The starting design was an antibody Fv, made of a heavy chain (HC) and a light chain (LC) variable domain, that lay across a largely helical face of an antibiotic biosynthesis monooxygenase from Nitrosocosmicus. All structures and binding changes described here were predicted by computation, and none was observed in an experiment.

Target sequence: MSTPNNQVRVIVLINAKEGKKQELLDLFMPLINPPRKREGNISYTFNSSIEDPNELLFDEVWESKEAYDKHYNSQESVELRAKVQNLVSKPIEFKLFREITAS

Starting design: VH: QVQLQESGAEVMKPGASVKISCKATGYTETYALYEWMKQRPGGGLEYIGEIVPQNGYTYYNEKFKGKATFTADTSSNTAYMQLSSLTSEDSAVYYCARSDYDGTYWGQGTTLTVSS VL: DIELTQSPATLSVTPGDSVSLSCRASQSVSWLLHWYQQKSHEPPRLLIKYTDSRQSGIPSRFSGSGSGTDFTLSINSVETEDFGMYFCGQSYNDDITFGGGTKLEIK

Predicted starting complex, target first:
């Protein structure tokens, strides 16, 4: 019987308005450079869609939902979401997952 | 009440080493970033580098590699900076600043005088 | 290194005046520009983080604006307690840098 896994994966989907992709990249890129100094963060990657040049994705793994919630509610995160609000063509999606393991 | 207290003023001879402490009290959050800055008389601020005690992360500005070394004691919530091979160019006020999710606070500064 | 140039170097005003302090970066620092106050014989105090986010306990007469390479700290109706040095600082990369400062003094 596997031990309960408190880790969460967070998928953040971002759709840039036409012509606004570079401005979004400028806001995000300084926040992904190593080392990530965020309590409870395990991984934090930023990805560009192969199929849609305006679609971007964060793939994040956190030790717990509580650690992710602290990050989501931090001053940095709140200010970032406010600054990107008018650069996206639709609301940013934040989806939380737990890993399904073969055991 | 939160407080960030640095060690007292130091007068040192060239070639010596000094260790400056930065003690945090009254904070709810234990996970924090400590940054170190140098300010010469009449001058602006220079960034030396930083440490996250809880995970051992350190970063040093290139100008201060070999000059500054950061350590910490998590049980006493104290960050340390050691300055080695002191010269008169090291005479300055040294600040630590502590940041967590609730904010950033600066210590009162440590005046270092290196005199021949 | 990202150089931050502050202007003017000195700003002489009467209490009640409104002022703007400029910080220009040698390259884009995006939104990661912060403002500090340093009164005589005191450590710096963080006023504004992330361009325009006022820190807890900072009076509403302080505000920040700008982006990229050009940033402004505004003080509406300067009070006597506001005189001192003001620095900008950037955290765009790990090599944090500060401007040379603007001295706000009584006319």
């Amino acid at each position: 019987m596997s031990t309960p896994n408190n880790q969460v994966r967070v998928i953040v989907l971002i759709n840039a308005k036409e012509g606004k992709k570079q401005e979004l990249l400028d806001l995000f890129m300084p926040l992904i450079n190593p080392p990530r100094k965020r309590e409870g963060n395990i991984s934090y990657t930023f990805n560009s869609s192969i199929e849609d040049p305006n679609e971007l994705l964060f793939d994040e793994v956190w030790e717990s939902k509580e650690a992710y919630d602290k990050h989501y509610n931090s001053q940095e995160s709140v200010e970032l979401r406010a600054k990107v609000q008018n650069l996206v063509s639709k609301p940013i999606e934040f989806k939380l997952f737990r890993e399904i393991t073969a055991s | 009440q939160v407080q960030l207290q640095e060690s007292g003023a130091e007068v040192m001879k060239p070639g010596a080493s000094v260790k400056i402490s930065c003690k945090a009290t009254g904070y709810t959050e234990t996970y924090a970033l400590y940054e170190w800055m140098k300010q010469r008389p009449g001058g602006g601020l220079e960034y030396i580098g930083e440490i996250v005690p809880q995970n051992g992360y350190t970063y040093y500005n290139e100008k201060f590699k070999g000059k500054a070394t950061f350590t910490a004691d998590t049980s006493s919530n104290t960050a340390y900076m050691q300055l080695s091979s002191l010269t008169s160019e090291d005479s300055a006020v040294y600040y630590c600043a502590r940041s967590d999710y609730d904010g950033t606070y600066w210590g009162q500064g440590t005046t270092l005088t290196v005199s021949s | 290194d990202i150089e931050l140039t502050q202007s003017p170097a000195t700003l002489s005003v009467t209490p009640g005046d409104s002022v703007s302090l400029s910080c220009r970066a040698s390259q884009s620092v995006s939104w990661l520009l912060h403002w500090y106050q340093q009164k005589s014989h005191e450590p710096p105090r963080l006023l504004i983080k992330y361009t325009d986010s006022r820190q807890s306990g900072i009076p509403s007469r302080f505000s920040g604006s700008g982006s990229g390479t050009d940033f402004t700290l505004s003080i509406n109706s300067v009070e006597t307690e506001d005189f001192g040095m003001y620095f900008c600082g950037q955290s765009y990369n790990d090599d944090i840098t500060f401007g040379g400062g603007t001295k706000l003094e009584i006319k």

Residues were numbered sequentially along each chain, without an antibody numbering scheme. The HC addressed a charged stretch of the target, from Lys37 at a helix end into the loop residues Arg38 and Glu39. HC Glu50 formed a salt bridge with target Lys37, HC Tyr57 rested against the same lysine, and HC Tyr31 lay over target Arg38 and Glu39. HC Tyr101 met target Lys70 and Ser74, while HC Glu29 paired with that lysine but also sat near the like charge of target Glu39.

LC Trp31 nestled among target Leu27, Leu31, Glu76, Glu79, Leu80 and Lys83, and LC Leu32 and Tyr92 leaned on target Pro30. LC Tyr50 and Ser53 met the polar side chains from target Gln75 to Glu79. LC Asp52 formed a salt bridge with target Lys83 while lying close to the acidic target Glu79. Each variant was built from, and compared with, the best design up to that point, called the parent sequence.

The first variant, HC E29F + LC W31F + LC D52S, was predicted to bind much more weakly. It could not be placed reliably on the target, so its contacts were unknown. The swaps removed the acidic partners of target Lys70 and Lys83, and replaced the indole of LC Trp31 with a smaller ring unable to repeat its hydrogen bond to the target Leu27 backbone. Any of these could have contributed.

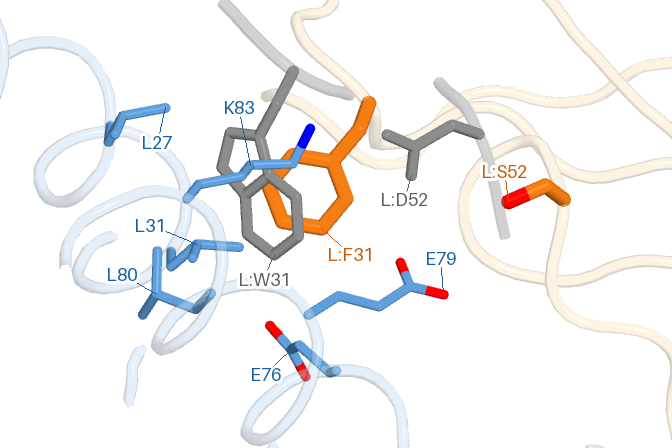
LC W31F and LC D52S beside target Leu27, Leu31, Glu79 and Lys83, with old side chains in gray, new ones in orange and target residues in blue. Throughout, dashed lines are the polar contacts of just the one model drawn; the discussion ignores those that don't recur across predictions.

With HC Y101E, predicted affinity fell. In the third HC binding loop, CDR-H3, the tyrosine had touched target Lys70 and Ser74. Glutamate kept only the lysine contact and, despite its complementary charge, formed no salt bridge. The broad surface of the ring probably mattered more here than charge.

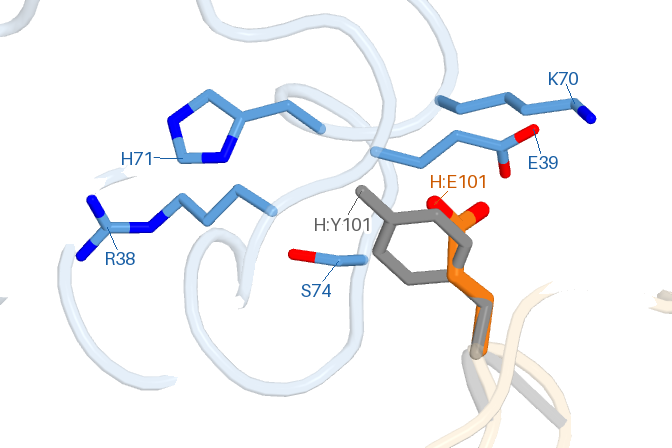
HC Y101E with target Arg38, Glu39, Lys70, His71 and Ser74.

The CDR-H2 swap HC N55K brought a predicted gain. Asparagine had made no lasting contact, whereas lysine lay against target Lys37 and hydrogen-bonded to the backbone of target Arg36 and Asn41. Its length presumably let the amino group reach carbonyl oxygens exposed where the helix ends. HC Tyr31 also gained backbone hydrogen bonds to target Lys37 and Arg38, and HC Tyr101 reached that arginine, although LC Trp31 lost its hydrogen bond to target Leu27. This variant became the parent sequence.

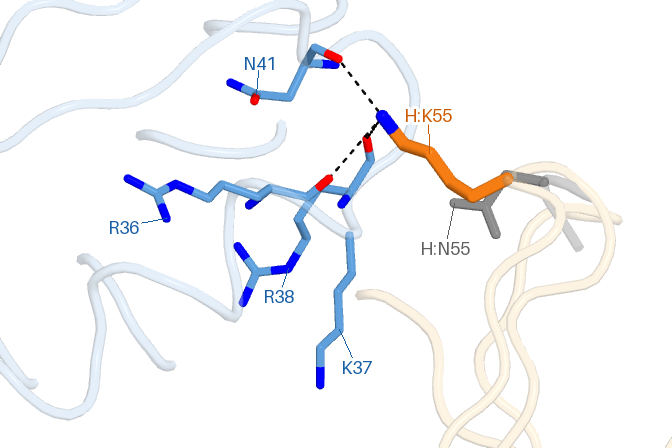
HC N55K with target Arg36, Lys37, Arg38 and Asn41.

HC E29T + HC K55T + LC W31F produced a large predicted loss, and no dependable binding geometry emerged. Threonine could not supply the charge that had paired HC Glu29 with target Lys70, and it lacked the reach of HC Lys55. Phenylalanine again offered less surface to the target leucines. Although LC W31F had now appeared in two large predicted losses, its own share could not be separated from that of the accompanying swaps.

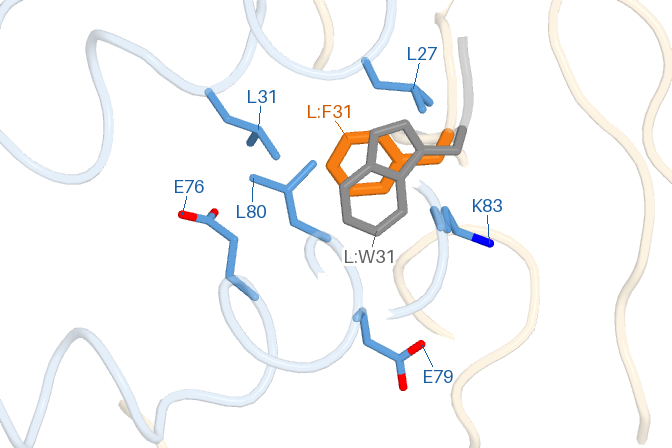
LC W31F, with the variant laid onto the earlier design's pose, near target Leu27, Leu31, Leu80 and Lys83.

The predicted effect of HC E29W + HC Y31N + LC Y92V was negative. In CDR-H1, HC Trp29 gave up the salt bridge to target Lys70 and only grazed target Glu39. HC Asn31 touched that glutamate and bonded to the target Asn41 backbone, but the tyrosine had both covered and hydrogen-bonded to the whole stretch from target Lys37 to Glu39. LC Val92 still met target Pro30. New contacts elsewhere, including a backbone hydrogen bond between LC Asn93 and that proline, apparently did not compensate.

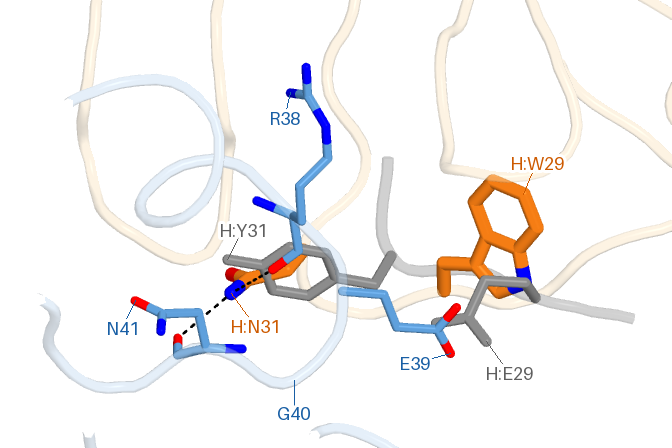
HC Y31N and HC E29W, with the old binder laid onto the new pose, near target Arg38, Glu39, Gly40 and Asn41.

LC L32N, in CDR-L1, lowered predicted affinity. Leucine had contacted target Pro30 and Leu31, while asparagine reached only the proline. LC Tyr50 picked up target Leu31 but let go of target Gln75. A polar amide was probably a poor substitute for a hydrocarbon side chain against this nonpolar patch.

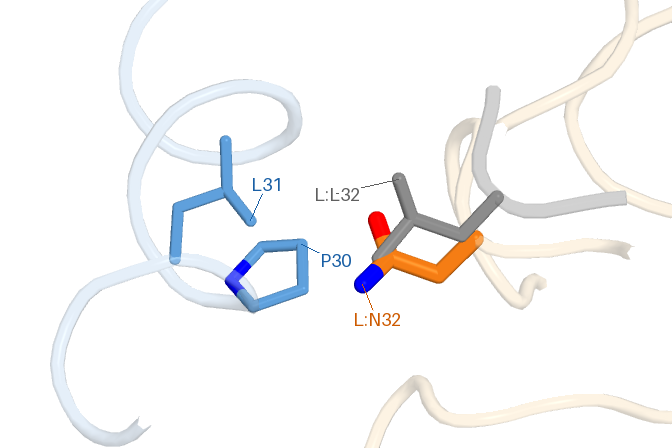
LC L32N with target Pro30 and Leu31.

HC T30S left predicted binding essentially unchanged. Neither threonine nor serine engaged the target consistently from this CDR-H1 position, so the methyl group seemed dispensable. A hydrogen bond from LC Ser53 to target Gln75 disappeared at no evident cost, and the swap was not kept.

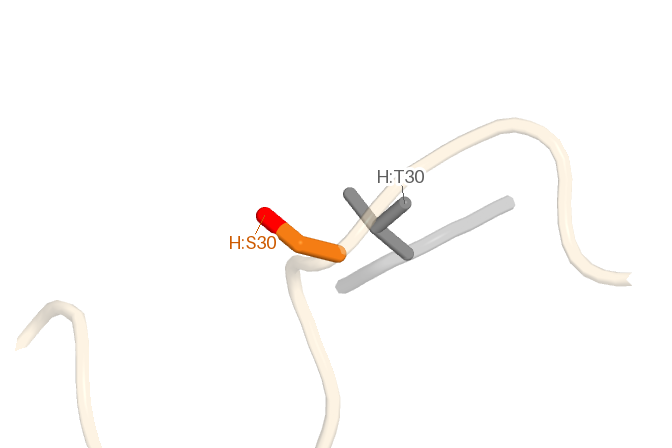
HC T30S, with no target residue near enough to be drawn.

Predicted affinity fell sharply with LC W31N + LC Y50Q + LC D52K. In the parent sequence, LC Trp31 had covered target Leu27, Leu31 and Leu80, and LC Tyr50 had lain against target Gln75 and Glu76, hydrogen-bonding to the latter. Lysine might have relieved the repulsion between LC Asp52 and target Glu79, but losing both aromatic rings plausibly outweighed any benefit. The variant's position on the target was too uncertain to check this.

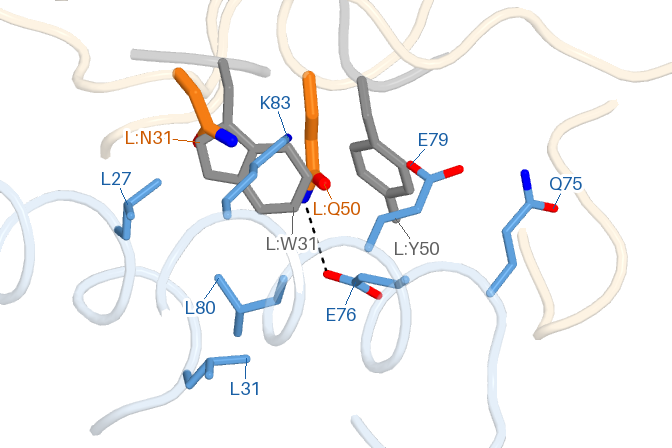
LC W31N and LC Y50Q near target Leu27, Leu31, Gln75, Glu76 and Leu80.

HC E50R + HC Y57S + LC Q55R was predicted to bind far more weakly, and it yielded no trustworthy complex. Both HC swaps altered partners of target Lys37: arginine put a positive charge where the salt-bridging glutamate had been, and serine removed the ring against which the lysine had rested. LC Gln55 had merely brushed target Gln75. Disruption around the lysine was thus a reasonable explanation, though none of these swaps was tested alone.

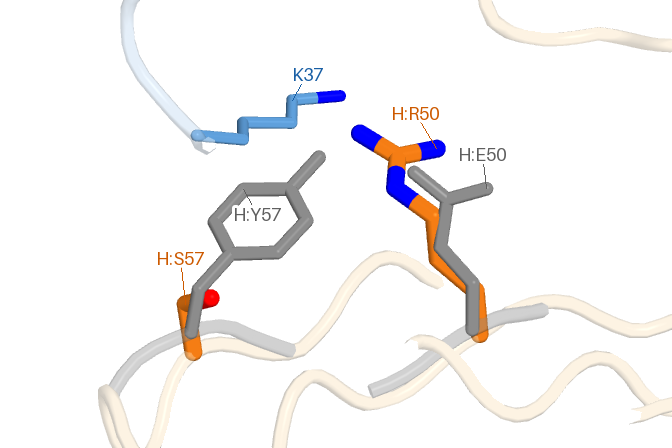
HC E50R and HC Y57S with target Lys37.

The predicted effect of LC D95Q was neutral. This CDR-L3 position made no persistent target contact as either aspartate or glutamine, which suggested that its charge mattered little to the interface. The parent sequence was retained.

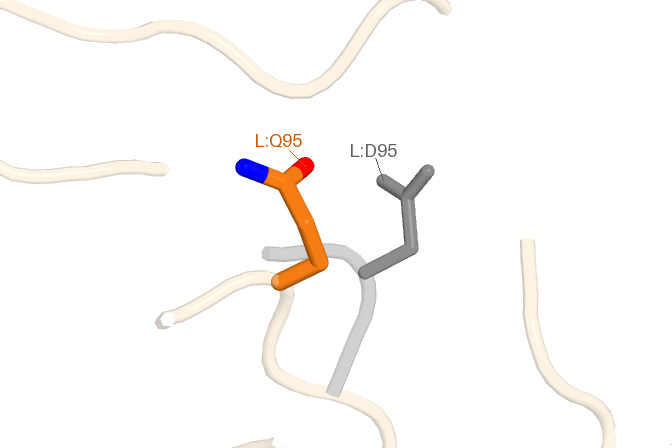
LC D95Q, with no target residue within drawing distance.

Predicted affinity rose with HC L33I + HC G103N + LC I96P. None of the original residues had steadily contacted the target, and among the replacements only HC Ile33 touched it, lightly, at target Lys37. The clearer changes involved other residues. HC Glu50 settled against that lysine, HC Asp102 gained a hydrogen bond to the target Gln75 backbone, and LC Asp94 exchanged a salt bridge with target Lys37 for a hydrogen bond to target Asn33. LC Ser53 lost its bond to target Glu79.

Replacing a glycine and introducing a proline both restrict backbone freedom, so the swaps may have acted by shaping the loops, although no single one could be credited. All three were carried into the new parent sequence, alongside HC Lys55.

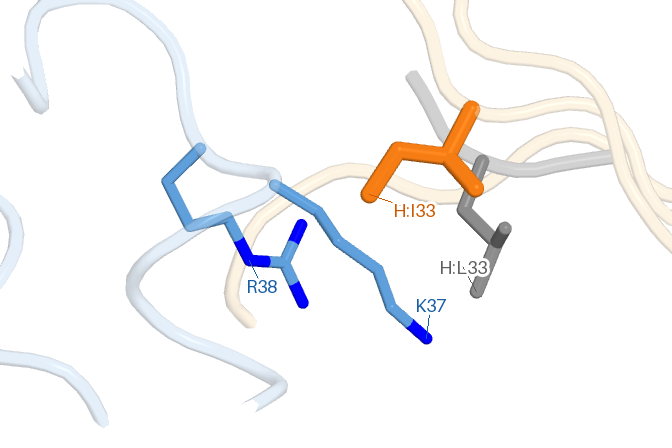
HC L33I with target Lys37 and Arg38.

HC Y101R gave a predicted loss. The tyrosine by now contacted target Arg38, Lys70, His71 and Ser74, of which arginine kept only Lys70. HC Glu50 also fitted less closely against target Lys37, and HC Lys55 lost its bond to the target Arg38 backbone. Since an acidic and a basic replacement had both weakened predicted binding, the site appeared to depend on the shape of the aromatic side chain.

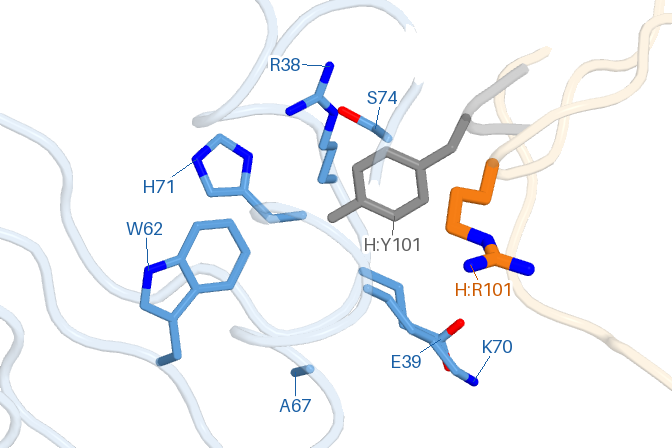
HC Y101R near target Arg38, Trp62, Lys70, His71 and Ser74.

The reversion HC K55N had a strongly negative predicted effect. Lysine had hydrogen-bonded to the backbone of target Arg36, Arg38 and Asn41, whereas asparagine made only a glancing contact with target Lys37. LC Tyr50 and Ser53 regained contact with target Glu79 without making up the difference. This supported, in a second background, the inference that the position benefited from a long, positively charged donor.

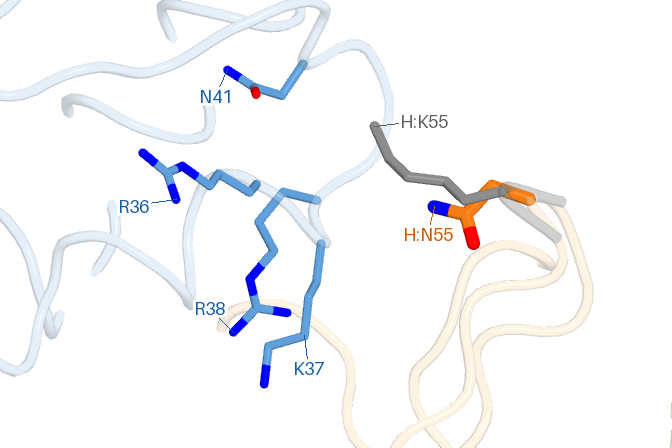
HC K55N with target Arg36, Lys37, Arg38 and Asn41.

The variant HC Y31E was predicted to bind more weakly. Glutamate stayed against target Arg38 and Glu39, kept the hydrogen bond to the latter's backbone and even added a salt bridge with the arginine. However, it lost the bond to the target Lys37 backbone and placed its charge near target Glu39, although HC Glu29 no longer did so. These mixed changes did not fully explain the result, but they suggested that a neutral ring suited the oppositely charged pair better.

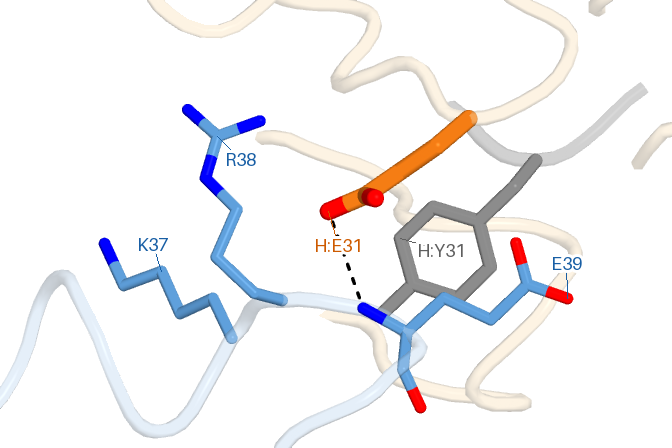
HC Y31E with target Lys37, Arg38 and Glu39.

With HC D102E, predicted affinity held about level. Aspartate had touched target Gln75 and bonded to its backbone, while the longer glutamate made no stable contact, and HC Tyr31 gained one with target Lys37. Either the lost CDR-H3 interaction was worth little or the new contact offset it. The swap was not adopted.

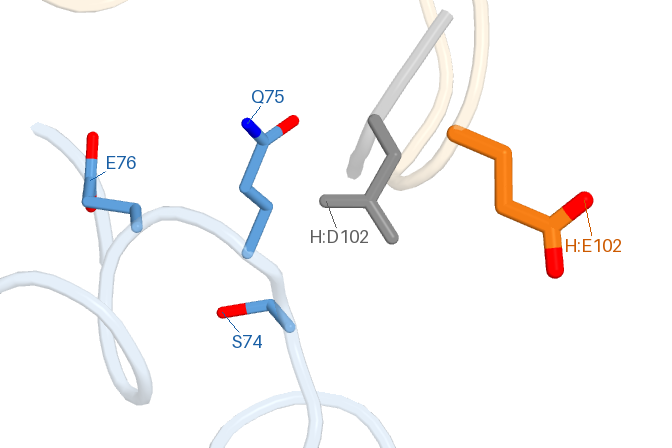
HC D102E with target Ser74, Gln75 and Glu76.

The best design overall carried HC L33I + HC N55K + HC G103N + LC I96P. It was predicted to bind much more tightly than the starting design, and its interface was modelled with confidence.

Final design: VH: QVQLQESGAEVMKPGASVKISCKATGYTETYAIYEWMKQRPGGGLEYIGEIVPQKGYTYYNEKFKGKATFTADTSSNTAYMQLSSLTSEDSAVYYCARSDYDNTYWGQGTTLTVSS VL: DIELTQSPATLSVTPGDSVSLSCRASQSVSWLLHWYQQKSHEPPRLLIKYTDSRQSGIPSRFSGSGSGTDFTLSINSVETEDFGMYFCGQSYNDDPTFGGGTKLEIK

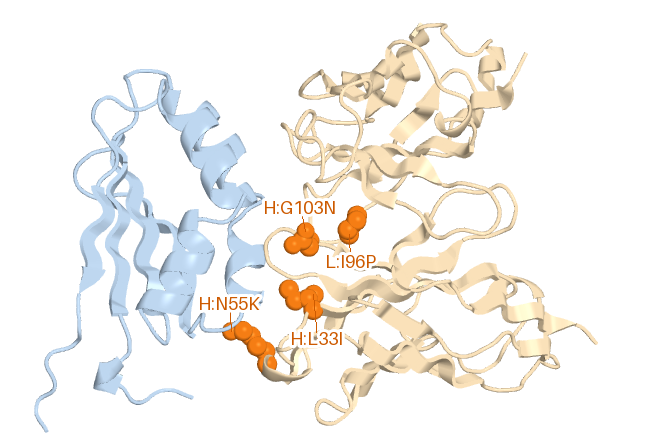
The whole final complex, with the target in pale blue, the binder in pale orange and side chains that differ from the start as orange spheres.

Taken together, the predictions favored a binder that gripped the target from Arg36 to Asn41 while covering its leucine patch. The firmest evidence came from single swaps. These supported a long, cationic donor at HC position 55 to reach the target backbone, tyrosines at HC positions 31 and 101, and a nonpolar leucine at LC position 32 against target Pro30 and Leu31. Combined swaps suggested, less certainly, keeping HC Glu50 and Tyr57 around target Lys37, the large aromatic side chains of LC Trp31 and Tyr50, and the supporting set of HC Ile33, HC Asn103 and LC Pro96. HC positions 30 and 102 and LC position 95 tolerated the modest swaps tried. The predictions argued against shortening HC Lys55 and against trading aromatic or nonpolar contacts for charged or small polar side chains, even where an opposite charge on the target lay nearby.